Mutating a minibinder against bacterial SsrA-binding protein

Target, SsrA-binding protein: MGHGVKIENKKAFHDYTILETIEAGIELKGPEVKSIRQGSVSMRDSYAAFENKSQLFLHNMHISQYPGALEKLDPMRKRRLLLHRNELLRWQKKVEEKGLTIVPLSLYTNKKGKIKVNLALVRGKKLFDKRRDIKEREIKKQIERHKKLRGAK

Starting binder, 64 residues: DIAEEAFEISLRAYKGLLKGVDPKAIGDVRTKAANYKKENPGISEEELIAYINDLFFELVEANQ

Co-folded model of the target and the binder:
């Protein structure tokens, strides 16, 4: 099967613990779709926020102006995210009750050519968890050094 | 089993970044998750997810 364009928000994976993901639609203008397909988009520091119980908007996503487009668009305009009502309500409750954040992990085209967003319900990473990971990497490196010394004939 | 559920949640989130990573390394994360739960009775699913997310991020960084 053919694979469409996929753009990852790698910074989000660095900054956050990812607790859930949901695929969402996103309302775009034609020139914005063209810019995304060229990779002229940045999700850095993007987030999604509710404006009411039925509307979720993606903020701080930069989509560059498509060359030759007649319509002049604000590259940083907020864009409506499209999810089923039950998904919206469930995530809204978690955001409100647990202080969680919604960020985009990726933008991609599905098989029909529609742009989709992989949204994540996230929490900021704790310094303690980062120290634990560093310690495990150091132990791995020590084991690998011992294997090399034993294997160096 | 909350270790297996936590692993699947994290794997789903990271799958795009794990493209090209050795499947054995991904399998090792599953094993580490199970062991971590065993070593930490009472650990929550969310804490397990955080642990697994950090392991997957390390694999992504190592595979550049």
């Amino acid at each position: 099967m053919g694979h469409g364009v996929k753009i990852e928000n790698k910074k989000a994976f660095h900054d956050y613990t990812i607790l859930e993901t949901i695929e969402a639609g996103i309302e775009l203008k034609g020139p914005e779709v063209k810019s995304i397909r060229q990779g002229s988009v940045s999700m850095r520091d993007s987030y999604a926020a509710f404006e009411n119980k039925s509307q979720l908007f993606l903020h701080n996503m930069h989509i560059s102006q498509y060359p030759g487009a007649l319509e002049k668009l604000d590259p940083m305009r907020k864009r409506r995210l499209l999810l089923h009502r039950n998904e919206l309500l469930r995530w809204q409750k978690k955001v409100e009750e647990k202080g969680l954040t919604i960020v985009p992990l990726s933008l991609y085209t599905n098989k029909k050519g529609k742009i989709k967003v992989n949204l994540a319900l996230v929490r900021g990473k704790k310094l303690f968890d980062k120290r634990r990971d560093i310690k495990e990497r150091e132990i791995k490196k020590q084991i690998e050094r011992h294997k090399k010394l034993r294997g160096a004939k | 089993d909350i270790a297996e559920e936590a692993f699947e949640i994290s794997l789903r989130a990271y799958k795009g970044l794990l493209k090209g990573v050795d499947p054995k390394a991904i399998g090792d994360v599953r094993t580490k998750a199970a062991n971590y739960k065993k070593e930490n009775p009472g650990i929550s699913e969310e804490e397990l997810i955080a642990y697994i997310n950090d392991l997957f991020f390390e694999l992504v960084e190592a595979n550049q």

All structures and binding outcomes described here were predicted by a computational model, and none was measured.

Mutant 1. Arg12Lys changed a residue in the binder's first helix that only grazed Thr21 of the target. The mutant was predicted to bind more tightly than the starting design and became the baseline. Lys12 brushed Thr21 just as lightly, while binder Asp54 gained a salt bridge to target Arg132. The swap kept the positive charge, and the local contacts did not explain the improvement.

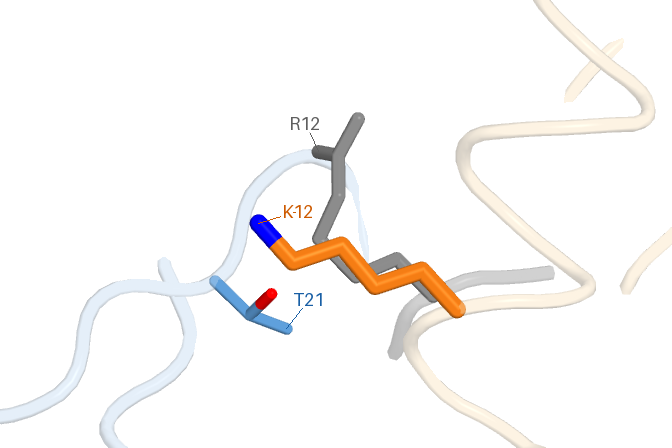
Arg12Lys beside target Thr21, with the old side chain in gray, the new one in orange and target residues in blue. Throughout, dashed lines are the polar contacts of just the one model drawn; the text goes by what most predictions agree on, which may be fewer bonds.

Mutant 2. Lys15Glu + Phe57Tyr combined a charge reversal at a first-helix position lacking any steady target contact with a change in the third helix, where Phe57 lay against target Phe13 and His14. Predicted affinity rose, and both mutations were carried forward. Glu15 also stayed clear of the target, and Tyr57 kept both ring partners. The binder shifted its position, and its Asp54 lost the bridge to target Arg132. Neither mutation could be credited alone.

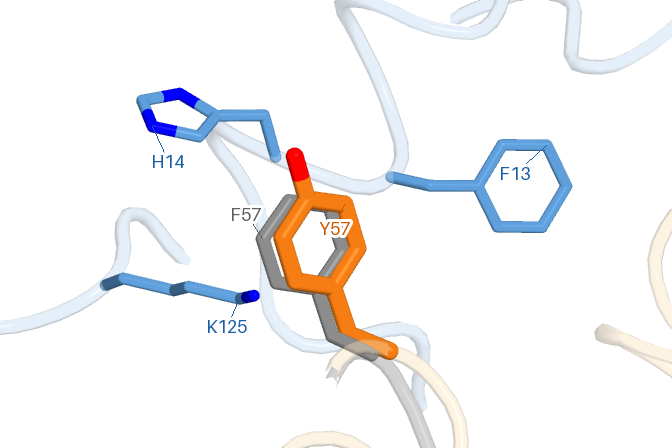
Phe57Tyr with target Phe13, His14 and Lys125.

Mutant 3. Leu17Phe replaced a first-helix leucine that rested against target Glu8, Lys10 and Phe13. The mutant was far inferior to the baseline by the score and was dropped. The model could not place it reliably on the target. Phenylalanine is hydrophobic too, but its broad, rigid ring probably did not fit the space that the branched leucine had filled.

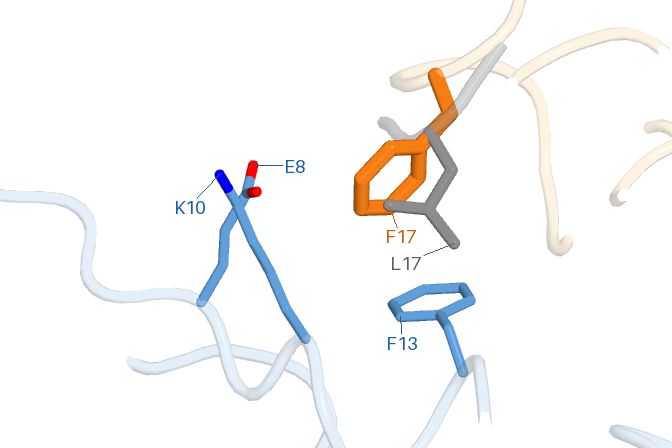
Leu17Phe with target Glu8, Lys10 and Phe13.

Mutant 4. Ile49Arg altered a third-helix residue in hydrophobic contact with target Leu19. Predicted affinity fell steeply, so Ile49 stayed. No dependable binding arrangement emerged. A likely reason was that arginine brought a charged group, which is costly to strip of water, to a spot where a nonpolar side chain had covered the target's leucine.

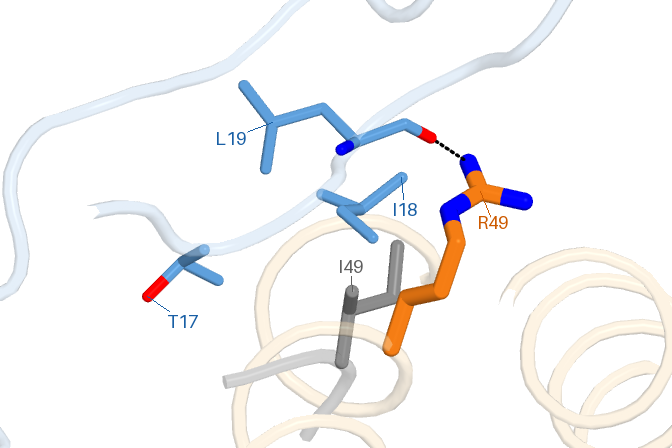
Ile49Arg with target Thr17, Ile18 and Leu19.

Mutant 5. Tyr14Phe removed the hydroxyl from a first-helix ring that touched target Phe13 and Ile18. This mutant was predicted to bind more weakly than the baseline and was not kept. Phe14 still met Phe13 but no longer reached Ile18. The hydroxyl may have helped to seat the ring, although no hydrogen bond from it to the target had been seen.

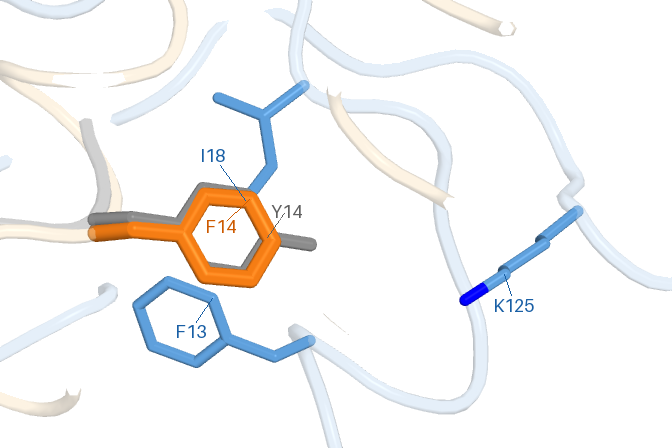
Tyr14Phe with target Phe13, Ile18 and Lys125.

Mutant 6. Ile9Val + Tyr57Leu shortened a first-helix residue that skimmed target Ile18 and Leu19, and replaced the ring lying against target Phe13 and His14. Predicted affinity was about unchanged, and the baseline stood. Both new residues kept their predecessors' partners, and binder Glu61 gained a hydrogen bond to target His14. An aromatic ring therefore seemed dispensable at position 57, at least in this pairing.

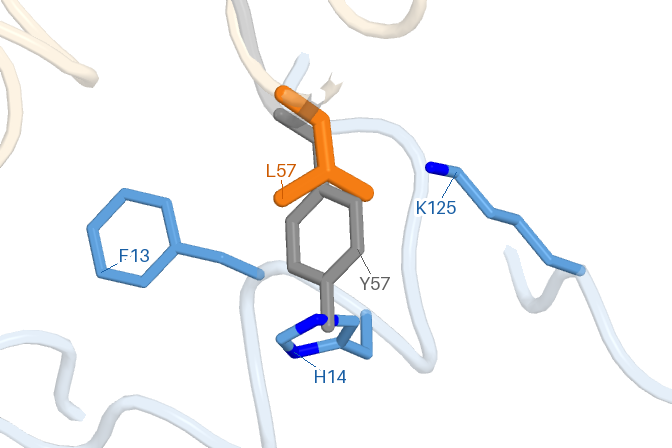
Tyr57Leu with target Phe13, His14 and Lys125.

Mutant 7. Ile9Trp + Tyr14Met changed two residues of the first helix, Ile9 at the fringe of target Ile18 and Leu19, and Tyr14 against target Phe13 and Ile18. By the score, the pair was far inferior to the baseline, and it was discarded. Its placement on the target was uncertain. Tryptophan may have crowded the interface, or flexible methionine may have been a poor substitute for the ring; the two effects could not be separated.

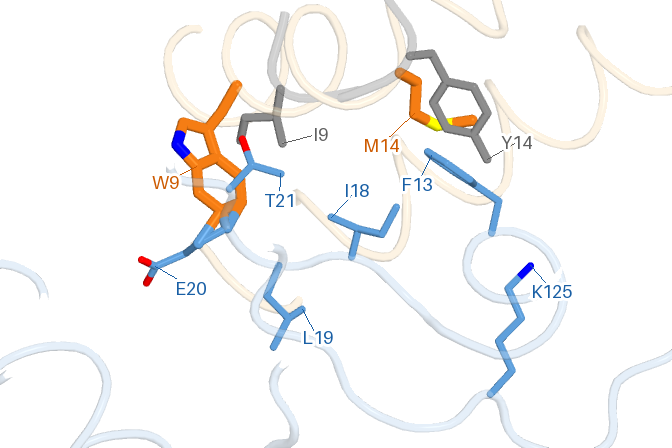
Ile9Trp + Tyr14Met with target residues including Phe13, Ile18, Leu19 and Thr21.

Mutant 8. Leu17Ala cut back to a methyl group the side chain that met target Glu8, Lys10 and Phe13. Much weaker binding was predicted, and leucine was retained. Ala17 made no lasting contact with the target, and a new salt bridge between binder Glu58 and target Arg137 did not make up the loss. Together with mutant 3, this suggested that the site needed filling, but by a side chain of about leucine's size and shape.

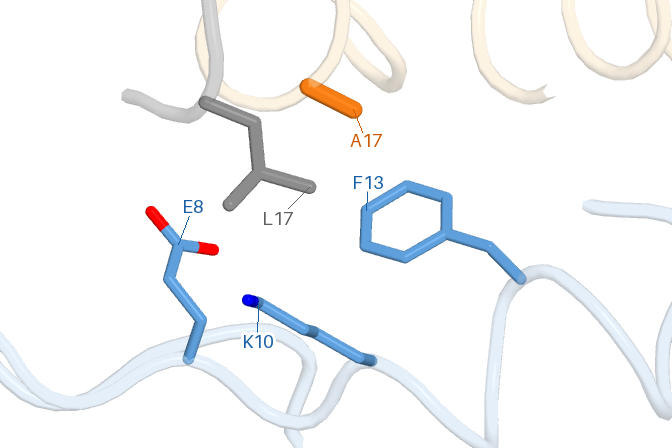
Leu17Ala with target Glu8, Lys10 and Phe13.

Mutant 9. Lys12Glu reversed the charge of the residue that lightly touched target Thr21. Predicted affinity fell, and the baseline kept its lysine. Glu12 made the same marginal contact, so packing did not account for the difference. Longer-range electrostatics or an effect on the binder's own helix might have contributed, though charge alone could not explain why lysine had also outscored arginine.

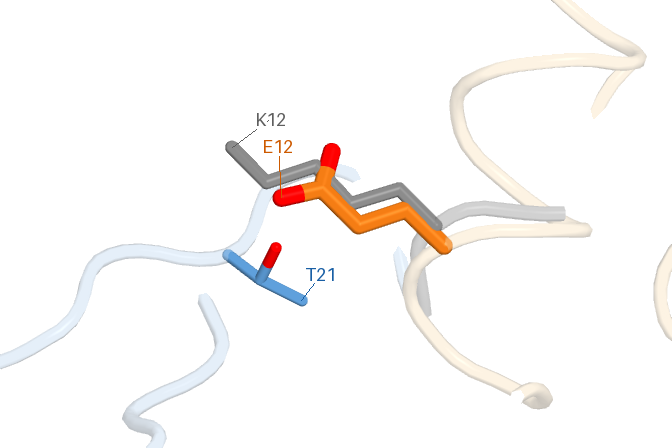
Lys12Glu beside target Thr21.

Mutant 10. Asp54Glu lengthened the third-helix acid that formed a salt bridge with target Lys125. The mutant was predicted to bind about as tightly as the baseline and was not adopted. Glu54 preserved the bridge and also lay against the lysine. Because Lys125 is a flexible side chain on a loop, it could probably accommodate an acid of either length.

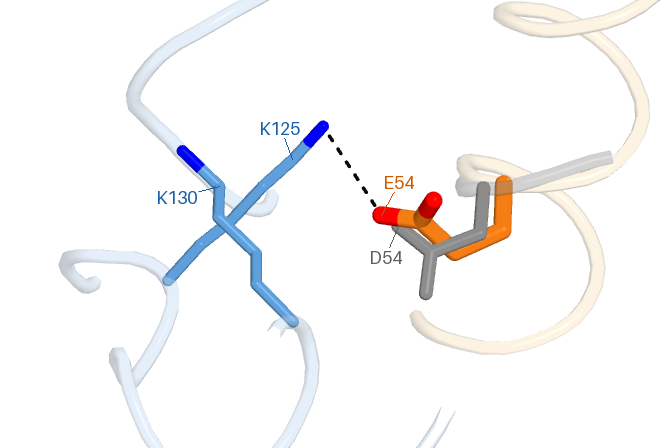
Asp54Glu with target Lys125 and Lys130.

Mutant 11. Lys12Ala + Glu46Arg removed the lysine near target Thr21 and reversed the charge of a third-helix glutamate, which touched target Leu19 and formed a salt bridge with target Arg123. Predicted affinity dropped sharply, and neither mutation was kept. The model found no trustworthy complex. Repulsion between Arg46 and Arg123 was a plausible cause, but position 12 had already proved sensitive and may have shared the blame.

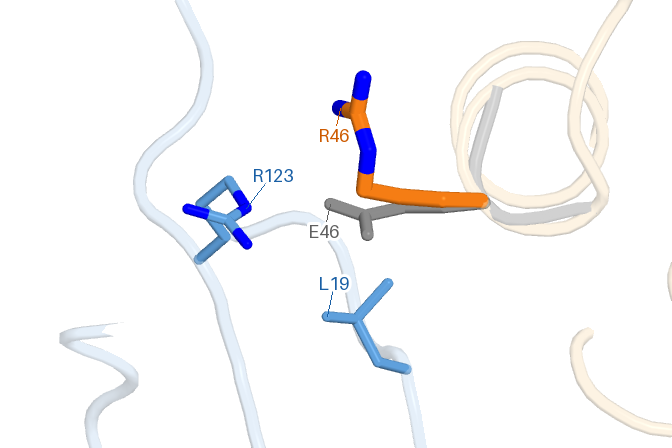
Glu46Arg with target Leu19 and Arg123, the mutant overlaid on the baseline's pose.

Mutant 12. Ile49Met exchanged the branched side chain on target Leu19 for an unbranched one. The score was essentially level with the baseline, so isoleucine remained. Met49 kept the Leu19 contact, and binder Asn53 settled against target Thr17 and Ile18. Set beside the arginine of mutant 4, this implied that nonpolar character mattered more at position 49 than exact shape.

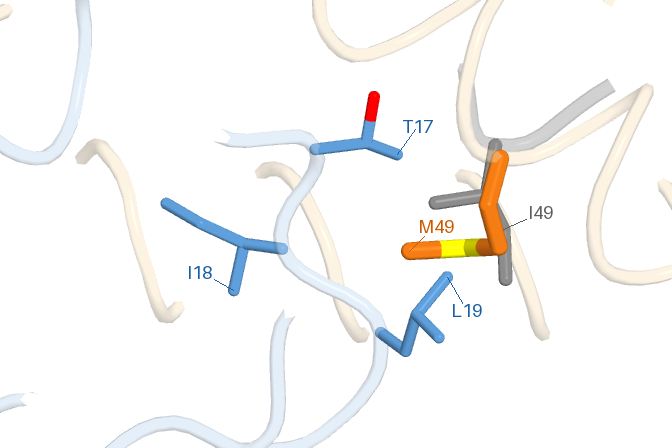
Ile49Met with target Thr17, Ile18 and Leu19.

Mutant 13. Tyr14Gly + Asp54Glu deleted the side chain touching target Phe13 and Ile18 and extended the acid paired with target Lys125. The mutant was predicted to bind far more weakly and was set aside. It could not be docked with any certainty. Since Asp54Glu alone had been neutral, Tyr14Gly was the probable cause: glycine leaves nothing to cover the hydrophobic patch and also tends to destabilize a helix.

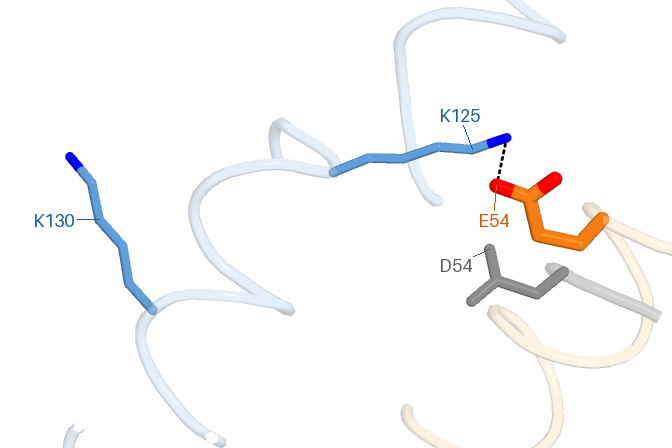
Asp54Glu with target Lys125 and Lys130.

Mutant 14. Ala13Ile enlarged a small first-helix residue that sat against target Ile18. A large fall in predicted affinity followed, and alanine stayed. The mutant had no well-defined position on the target. Alanine's methyl group probably allowed the helix to approach closely, whereas the bulkier, branched isoleucine would have pushed the two surfaces apart.

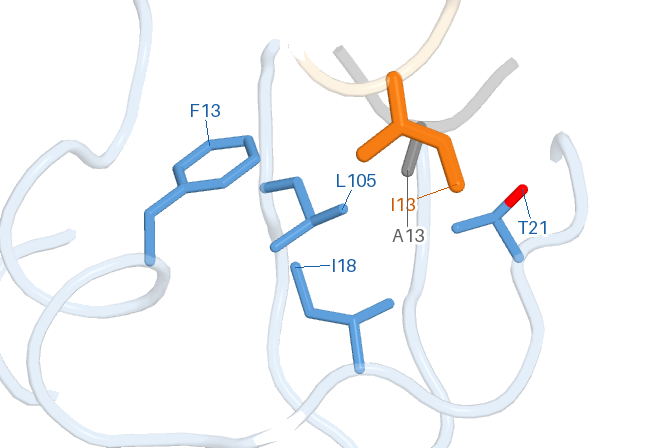
Ala13Ile with target Phe13, Ile18, Thr21 and Leu105.

Mutant 15. Tyr14Trp put a larger ring system in place of the tyrosine that contacted target Phe13 and Ile18. It was far inferior by the score and was not carried forward. Trp14 touched only Phe13, and the disturbance spread: binder Leu17 lost target Glu8, and binder Tyr57 lost target Phe13. The indole seemed too bulky to share this patch with its neighbors.

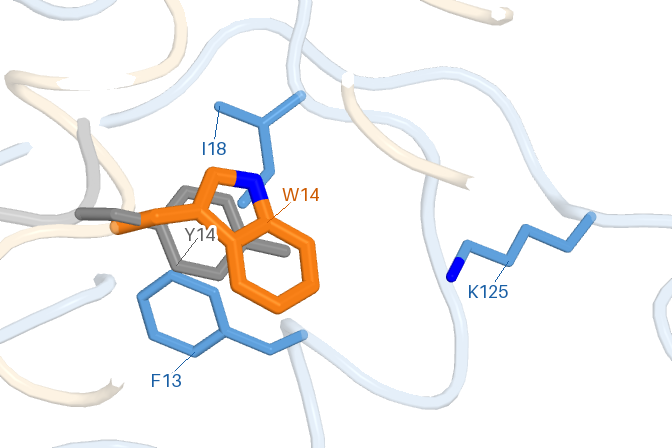
Tyr14Trp with target Phe13, Ile18 and Lys125.

Mutant 16. Asn53Leu + Gln64Tyr replaced a third-helix amide that hydrogen-bonded to the backbone of target Ile18, along with the binder's C-terminal residue, which only glanced off target Lys10. Predicted binding was much weaker, and the baseline was unchanged. No convincing complex was obtained. Leucine's side chain cannot form hydrogen bonds and may have left a backbone group without a partner, although an effect of Tyr64 could not be excluded.

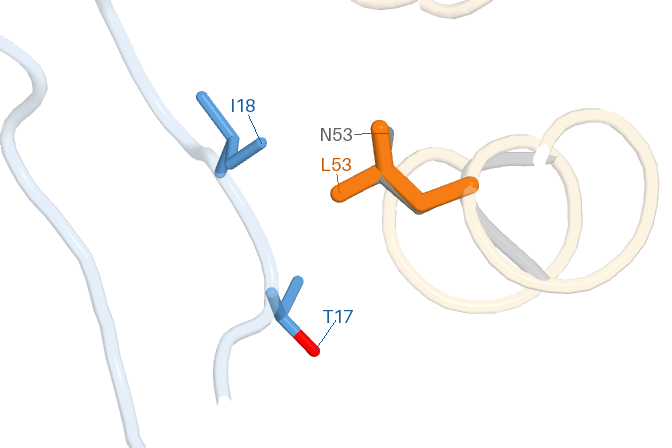
Asn53Leu with target Thr17 and Ile18, the mutant overlaid on the baseline's pose.

Mutant 17. Glu46Asp shortened the acid that lay on target Leu19 and paired with target Arg123. Predicted affinity hardly moved, and Glu46 was kept. Asp46 still touched Leu19 but gave up the salt bridge, which the neighboring binder residue Glu47 took over. What counted, apparently, was having an acid within reach of Arg123, whichever position supplied it.

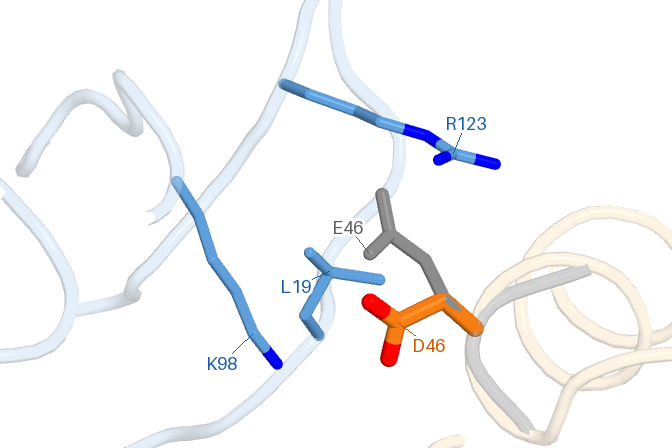
Glu46Asp with target Leu19, Lys98 and Arg123, the baseline binder overlaid on the new pose.

Mutant 18. Asn53Gln added a methylene group to the amide that hydrogen-bonded to the backbone of target Ile18. The mutant was predicted to bind more tightly and became the baseline. Gln53 kept the hydrogen bond and also nestled against Ile18, while binder Tyr14 lost its own contact with that residue. The longer side chain probably helped by supplying both a polar partner for the backbone and cover for the isoleucine.

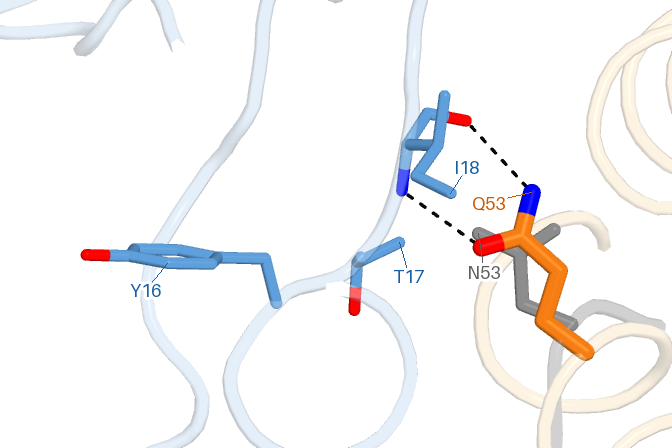
Asn53Gln with target Tyr16, Thr17 and Ile18.

Mutant 19. Ala25Leu + Tyr57Phe enlarged a second-helix residue with no steady target contact and restored the original ring against target Phe13 and His14. The pair was about equal to the baseline by the score and was not taken up. Leu25 remained away from the target, and Phe57 held both contacts, though the binder's position shifted. Barring compensation by Leu25, the hydroxyl at position 57 appeared to add little.

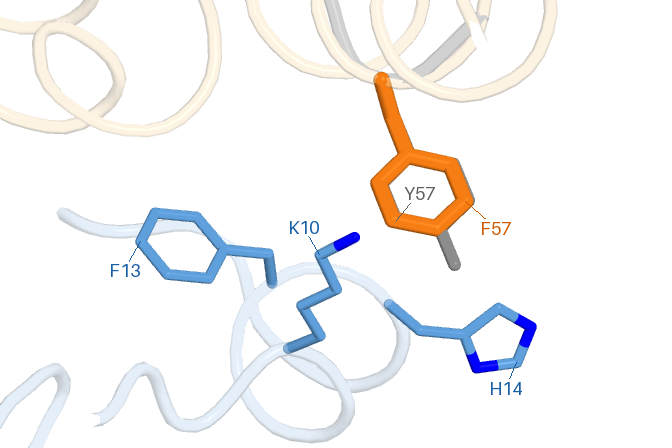
Tyr57Phe with target Lys10, Phe13 and His14, the baseline binder overlaid on the new pose.

The best design was mutant 18, carrying Arg12Lys + Lys15Glu + Phe57Tyr + Asn53Gln. It was predicted to bind far more tightly than the starting design, and its interface was modelled with confidence.

Final binder: DIAEEAFEISLKAYEGLLKGVDPKAIGDVRTKAANYKKENPGISEEELIAYIQDLFYELVEANQ

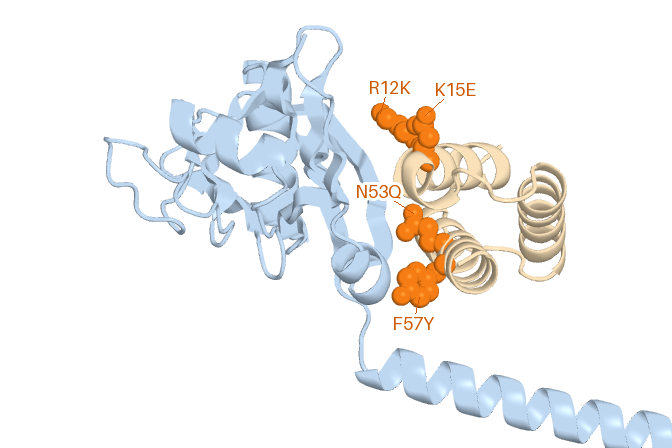
The whole final complex, with the target in pale blue, the binder in pale orange and the side chains that differ from the start as orange spheres.

The predictions favored a binder whose first and third helices covered target Phe13, Ile18 and Leu19 with closely fitted side chains. The first helix was especially sensitive to size. It did best with a small alanine at position 13 against target Ile18, tyrosine at 14 against target Phe13, and leucine at 17 against target Glu8 and Phe13. Lysine was preferred at the peripheral position 12, for reasons the contacts did not reveal.

On the third helix, the predictions favored a nonpolar residue at 49 over target Leu19, either isoleucine or methionine, and glutamine at 53 to hydrogen-bond to the backbone of target Ile18 while lying against that residue. Position 57, on target Phe13 and His14, appeared to accept tyrosine, phenylalanine or leucine. Acids matched the surrounding basic residues of the target: Glu46 or Glu47 for Arg123, aspartate or glutamate at 54 for Lys125 and, in the final model, Glu58 for Arg137. Asp54 also sat close to the like-charged target Asp133, a possible cost that was not tested.

The changes to avoid, by these predictions, were added bulk at binder position 13, replacing Tyr14, a ring or a truncation at 17, arginine at 49 and glutamate at 12. A positive charge at 46 and loss of the amide at 53 also looked unfavorable, although each was seen only alongside a second mutation.